# Fitting a minibinder to a strand edge and helix of a SapC family protein

An exposed β-strand edge offers backbone groups that need hydrogen-bond partners, while a neighbouring helix needs side chains that fit its mix of greasy and polar patches. A binder at this site on a SapC family protein from Novosphingobium has to deal with both surfaces at once.

Target sequence: MVNFVPLSFEEHKRLRLATSYGVALGDGLGMVSVVPTEIPALITSYPLFFRRSPATGRYELGAMLGFEAEENLFLSDDGWDASYVPLTLRRAPFAVQQSASSPDRNSLMIDLDSPRLSLATGDVLFFSDGRPSERLQAIVDALEALVKGAGIGRDYVDVLDALGLIEPVDVRIDLGNGVTHNPPGLFTIAQSRLTDLPDAALTDLHRRGYLGWVYQQAASVGQIANLILRKNRARASRVA

Starting binder, 76 residues: MSKITYQVAYVVIRYRGGRYLLMKITIRIEIDDDDDEEEEEVEIEEDEMEINSDDEEEVDAEIKKKFPDMPDTFLK

Structure prediction before any mutation:
């Protein structure tokens, strides 16, 4: 359930926010949407793919966290088991609401039904004088990065699609002992098409700052090995 | 005393146009059981192959040559 309301010091000054990640906090996600400005940080740990949004039909860039829906191989007893946490996870349970009539004015929204919220434990959102806490400021910073990155993300996908640089990909994983995975609906960079691009198209990608991201995203497929290591460690921990 | 186990995983990534990227991931886990304290050491070896061919029998032959233990039904 979701219950977004505008964040208010008077209404919400006693709320605290969970300091970690976990399935009970809503983080059991096999894949999360990301923006291309995150690509350099993501490729150290995450395979990157596109999927089509069921709501819009558009390609969306995502970071694979596991091989099945609701499987997040980055969750551990110590929290998130990687140096970089995708922005969409860091901003939870907050969102930005942008007014169509006043587009220069964004409202910071909080989901009051989020399991991350508590009256007893976690980081405060406000100091007693109403100043945002360091935690809340970090969330605002993450949201600002997402807003800026979302516009770039739509352009990135549109440009790549128009150039024929997005193609379906079939990924099959055999972990042994009869355990296999074949996550559906994945798309990737059409690397063979890159070598055939006209000079003007390559220059345009470069000037937009997208060409580096394209190669980084293509190489990120190798991070499937990192997910396999995490999966095997999780299986070993469950053995008595 | 040390216990060493090996786990082997295979990844097949099939792109359009007969391009395959294959990975064999060997995970070596060593558990050192010293003074009632358990220490785990993990080593990963990755062995990759790229194949470009529209001929499925040629693809199968190349895979079998490099990764003879990959399950035959995994590619079908």

All structures and binding changes here are a computational model's predictions, not experimental observations.

The binder's first strand pairs with the target's D170, R172 and D174, while its second and third strands lie against the helix carrying A225, L229 and R233. Each variant is built on and compared with the working design, meaning the best so far. Changed residues are always the binder's, and the partners they touch are the target's.

## F74->K

F74, in the binder's terminal loop, lies against R172, I173 and D174 and makes a backbone hydrogen bond to R172. If it became lysine, binding would probably be about the same. K74 only grazes R172, so the aromatic contact seems dispensable here. The working design keeps F74.

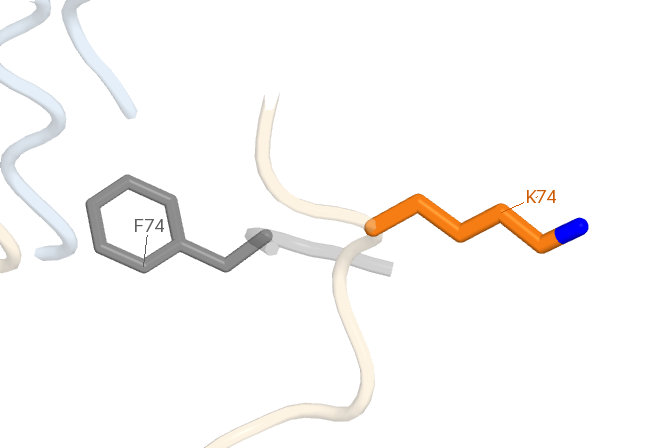
F74->K, with the old binder overlaid on the new pose, the old side chain gray and the new orange; target residues, blue in these close-ups, are too distant to be drawn here. Throughout, dashed lines are the polar contacts of just the one model drawn; the text goes by what most predictions agree on, which may be fewer bonds.

## Y15->M

Y15, on the first strand, rests on V169 and T188. Once it is methionine, the predicted interaction is strengthened, and M15 enters the working design. The new side chain only brushes E167, P168 and V169, and the binder's Q7 and I13 lose contacts, so the contacts do not explain the gain.

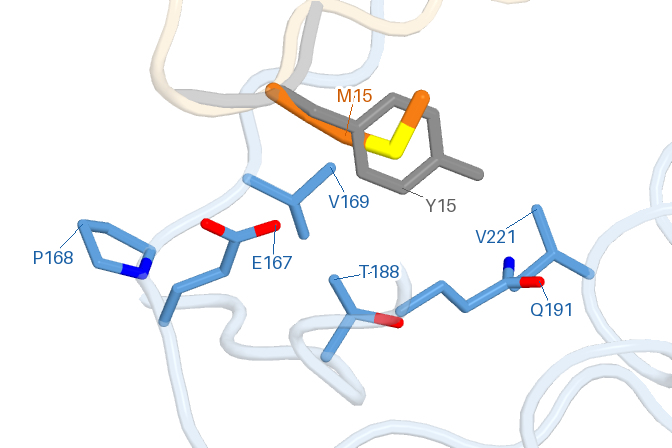
Y15->M beside target E167, P168, V169, T188, Q191 and V221.

## I44->E

I44, on the third strand, now has just a glancing contact with A225. With glutamate there, interaction with the target is predicted to be disfavoured, so I44 stays. E44 is similarly peripheral, while the binder's R16 and L75 lose contacts. A charge may be unwelcome beside this nonpolar patch, or glutamate may support the strand less well.

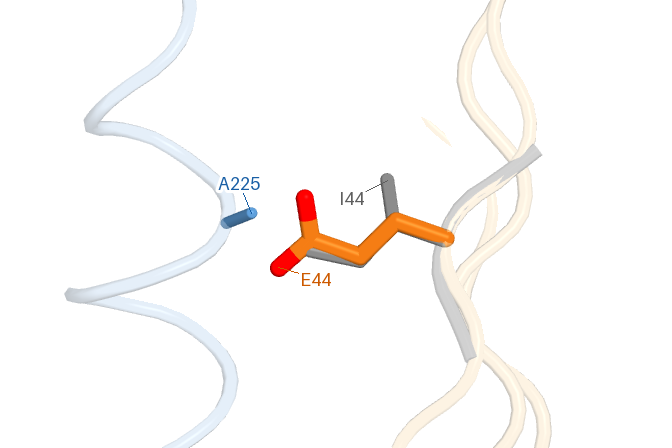
I44->E near target A225.

## I25->V

I25, on the second strand, sits against A225. Put simply, trimming it to valine leaves the binder predicted to stick about as before. V25 touches both A225 and I228, suggesting that either branched hydrophobe can cover this spot. The change is not kept.

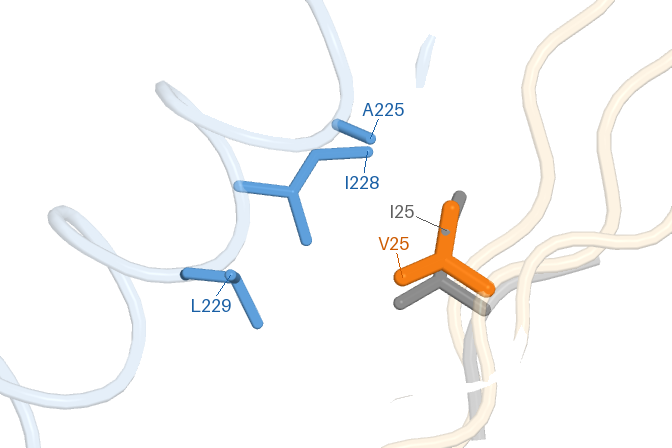
I25->V with target A225, I228 and L229.

## I27->H

I27, further along that strand, leans on L229 and N232. If histidine replaced it, binding would probably improve, and the working design takes H27. The ring keeps both contacts and adds a hydrogen bond to N232, while the binder's Q7 and I29 also settle against that residue. Histidine plausibly suits this boundary because it offers a flat face to leucine and a polar nitrogen to asparagine.

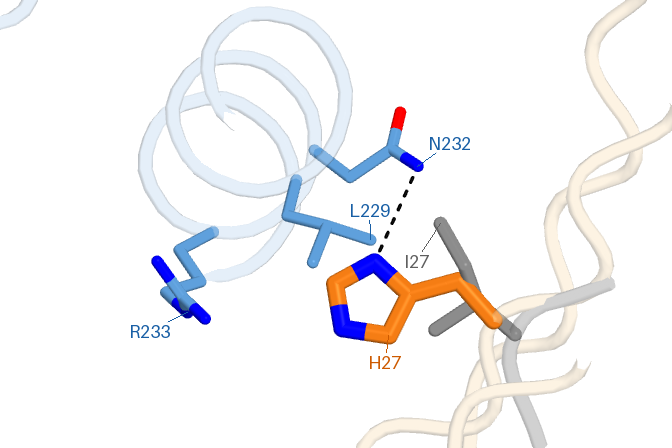
I27->H with target L229, N232 and R233.

## E38->Q, V42->W and T73->V

On the third strand, E38 grazes R233 and V42 contacts L229; in the loop, T73 hydrogen-bonds to D174 and touches T180. Once all three change, the modelled interaction is essentially preserved. Q38 stays marginal, W42 still meets L229, and V73 trades the threonine's contacts for a backbone bond to R172. These may be tolerant positions, or the effects may cancel. None is carried forward.

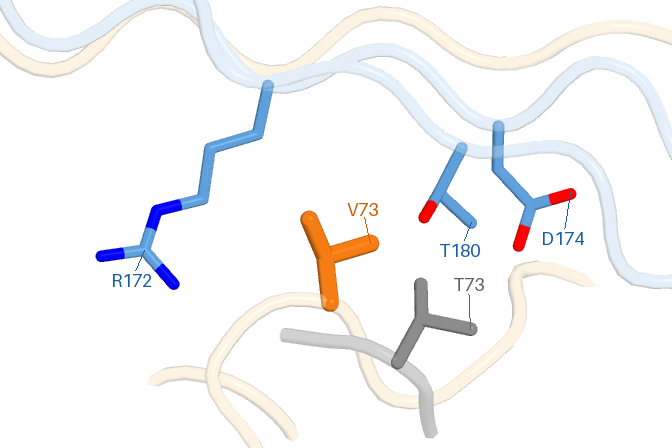
T73->V with target R172, D174 and T180.

## V12->L, M15->Y and R19->K

V12 pairs with the backbone of R172, M15 skims E167 to V169, and R19, on the second strand, forms a salt bridge with E167 and touches S192. Under this variant, predicted binding is largely unaffected, and the working design stands. L12 keeps the pairing, Y15 regains V169 and T188, and K19 loses the salt bridge. Restoring tyrosine has no evident cost in this company, so methionine's advantage may depend on context.

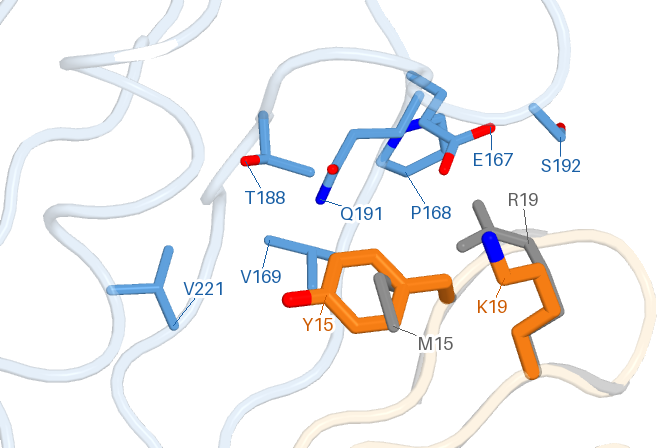
M15->Y and R19->K with target E167, P168, V169, T188, Q191, S192 and V221.

## A9->I

A9 points from the first strand toward L175 and I228. In plain terms, isoleucine here is predicted to loosen the binder's hold, so alanine stays. I9 has the same partners, but the binder's I29 loses contact with N232. There is probably little room between the target's strand and helix, and extra bulk may nudge the sheet away.

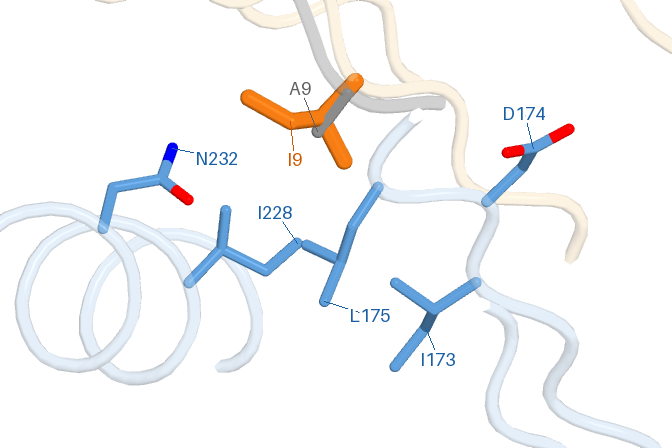
A9->I with target I173, D174, L175, I228 and N232.

## Y10->F, I13->E and P71->V

Y10 pairs with the backbone of D174, I13 rests on V171, and the loop's P71 touches D174. If these changes were made, binding would probably be compromised. The binder adopts a different pose, with F10 pairing with R172 instead, V71 reaching R172, D174 and T180, and E13 lying by T188 and the like-charged E167. Charging a hydrophobic contact is a plausible cause, though it is not tested alone. The set is dropped.

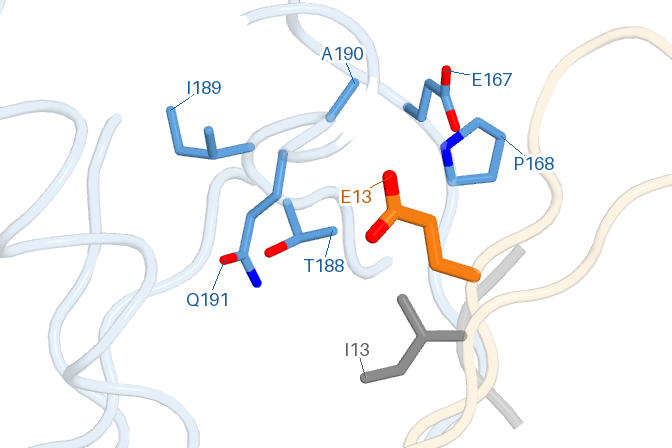
I13->E, with the old binder overlaid on the new pose, near target E167, P168, T188, I189, A190 and Q191.

## M15->Q, I25->M and E40->K

M15 lightly touches E167 to V169, I25 now just skims A225, I228 and L229, and E40, on the third strand, forms a salt bridge with R233. Once these change, the predicted interaction is severely undermined, and none is kept. Q15 gains hydrogen bonds to E167 and the I189 backbone, and M25 sits more snugly on the helix, but K40 has no lasting partner. The binder's R19 also loses its salt bridge to E167. Reversing the charge facing R233 is a likely contributor, though the changes cannot be separated.

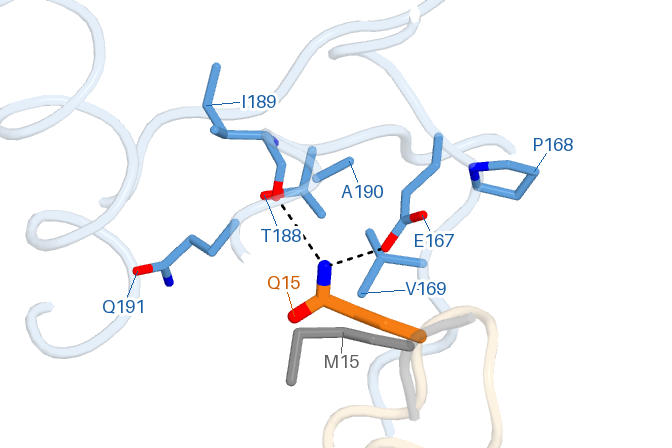
M15->Q with target E167, P168, V169, T188, I189, A190 and Q191.

## R16->G, F74->L and K76->Q

R16 ends the first strand against E167 and P168, while in the loop F74 contacts R172 and K76 bonds to it through the backbone. Under this variant, interaction with the target is predicted to be favoured, and all three join the working design. G16 makes a backbone hydrogen bond to E167, L74 covers R172, I173 and D174, and Q76 drifts free. The binder's I13 regains V221, although its R19 gives up the E167 salt bridge. Glycine's flexibility or leucine's fit could be helping, but neither is isolated.

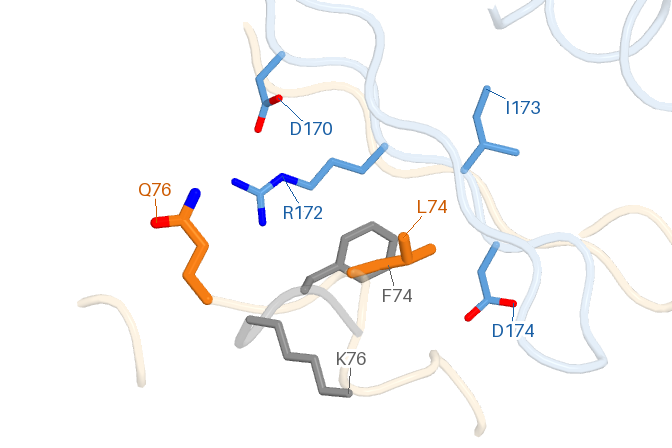
F74->L and K76->Q with target D170, R172, I173 and D174.

## V12->Y

V12 holds the target strand through its backbone bond with R172. Simply put, the tyrosine version should stick about as well, and it is not adopted. Y12 keeps the pairing and adds side-chain contact with R172, while the binder's V11 loses I173 and its T73 loses the bond to D174. The gains and losses may offset each other.

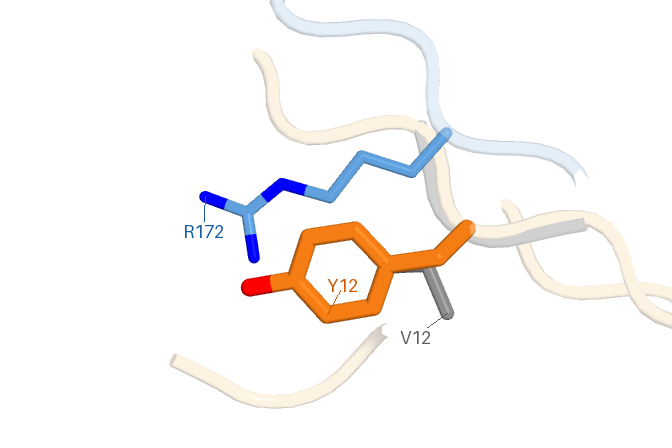
Y12 from the V12->Y change beside target R172.

## Y10->H

Y10 pairs with D174 through its backbone. If it were histidine, binding would probably be little changed. H10 makes the same bond, which needs no particular side chain and likely explains the tolerance. The working design keeps tyrosine.

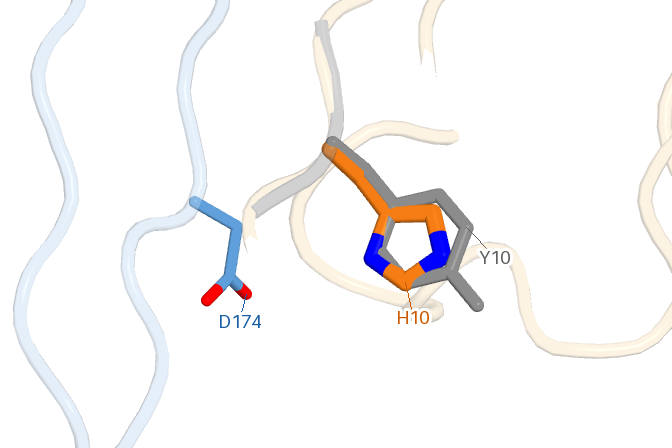
Y10->H beside target D174.

## V8->L

V8, on the first strand, only brushes D174, L175 and G176. Once it is leucine, the modelled interaction remains much as it was. L8 is equally marginal, so the added carbon apparently finds nothing to bury against. Valine stays.

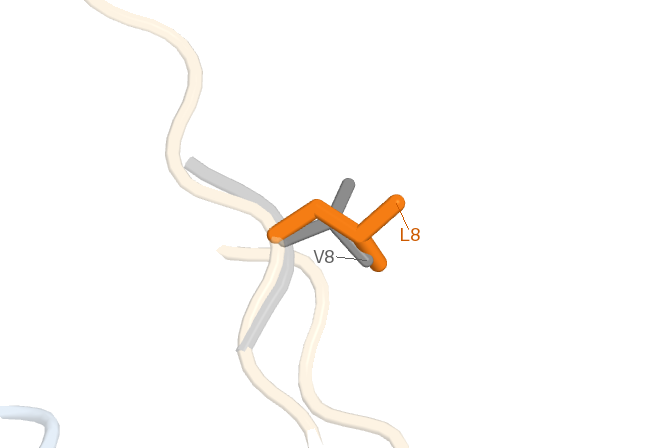
V8->L, with no target residue near enough to be drawn.

## A9->V, M23->R and E38->K

A9 sits against L175 and I228, M23 on the second strand covers G222, and E38 grazes R233. With these changes, predicted binding is strongly disfavoured, and all are discarded. V9 keeps its partners, R23 hydrogen-bonds to the G222 backbone, and K38 loses touch with the target. The binder's V11 and I13 come away from I224 and V221. Crowding at position 9 would fit the isoleucine result, but new positive charges near an arginine-bearing helix could also contribute.

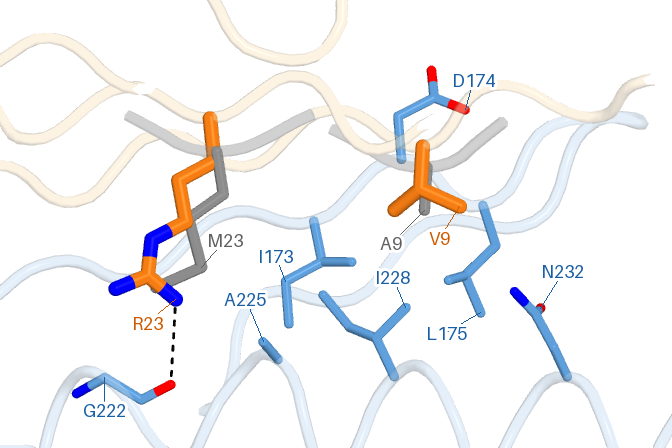
A9->V and M23->R with target I173, D174, L175, G222, A225, I228 and N232.

## Y10->V, G17->L and E40->T

Y10 pairs with D174, G17 sits in a loop just within reach of S192, and E40 bridges to R233. In short, this variant is predicted to stick far less tightly, so the working design stands. V10 keeps the pairing and L17 stays peripheral, but T40 has no stable contact. This is another large drop that accompanies loss of the R233 salt bridge, although replacing a loop glycine could also strain the binder.

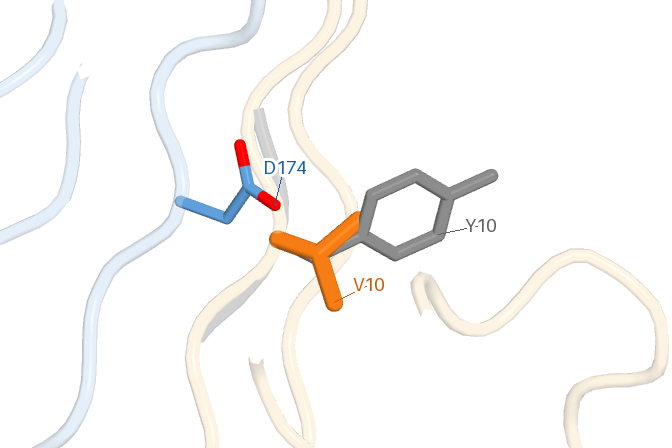
Y10->V beside target D174.

## L21->V

L21, on the second strand, makes faint contact with V221. If it were shortened to valine, binding would probably be about the same. V21 no longer holds any target contact, suggesting that the leucine's touch is worth little. The change is not kept.

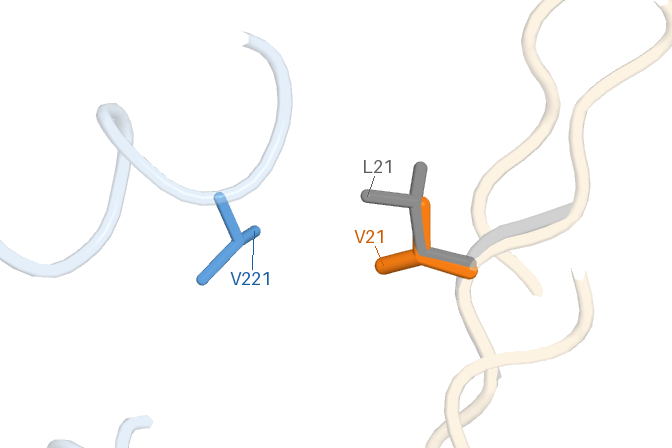
L21->V near target V221.

## The resulting design and what the target wants

The best design carries Y15->M, R16->G, I27->H, F74->L and K76->Q. It is predicted to bind far better than the starting binder, with a confidently modelled interface.

Final binder: MSKITYQVAYVVIRMGGGRYLLMKITHRIEIDDDDDEEEEEVEIEEDEMEINSDDEEEVDAEIKKKFPDMPDTLLQ

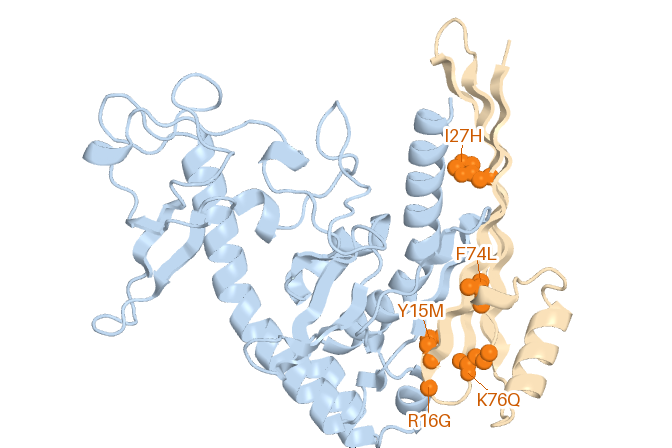
The whole final complex, with the target pale blue, the binder pale orange and the side chains that differ from the start as orange spheres.

The predictions favor a first strand that stays in register, with binder positions 10, 12 and 14 pairing with target D174, R172 and D170. Side chains at 8, 10 and 12 have some freedom. The face turned toward the helix appears stricter: a small alanine at 9 against target L175 and I228, and branched hydrophobes at 11 and 13 against I173, I224, V171 and V221.

Along the helix, the predictions favor a modest hydrophobe at binder position 25, histidine at 27 to contact target L229 and hydrogen-bond to N232, and probably an acid at 40 facing R233. Methionine at 15 helps for unclear reasons, and G16, L74 and Q76 are supported only as a set.

The changes to avoid are extra bulk at 9 and glutamate at 44. Charging position 13 and removing the acid at 40 also look risky, though both are seen only in combination with other changes.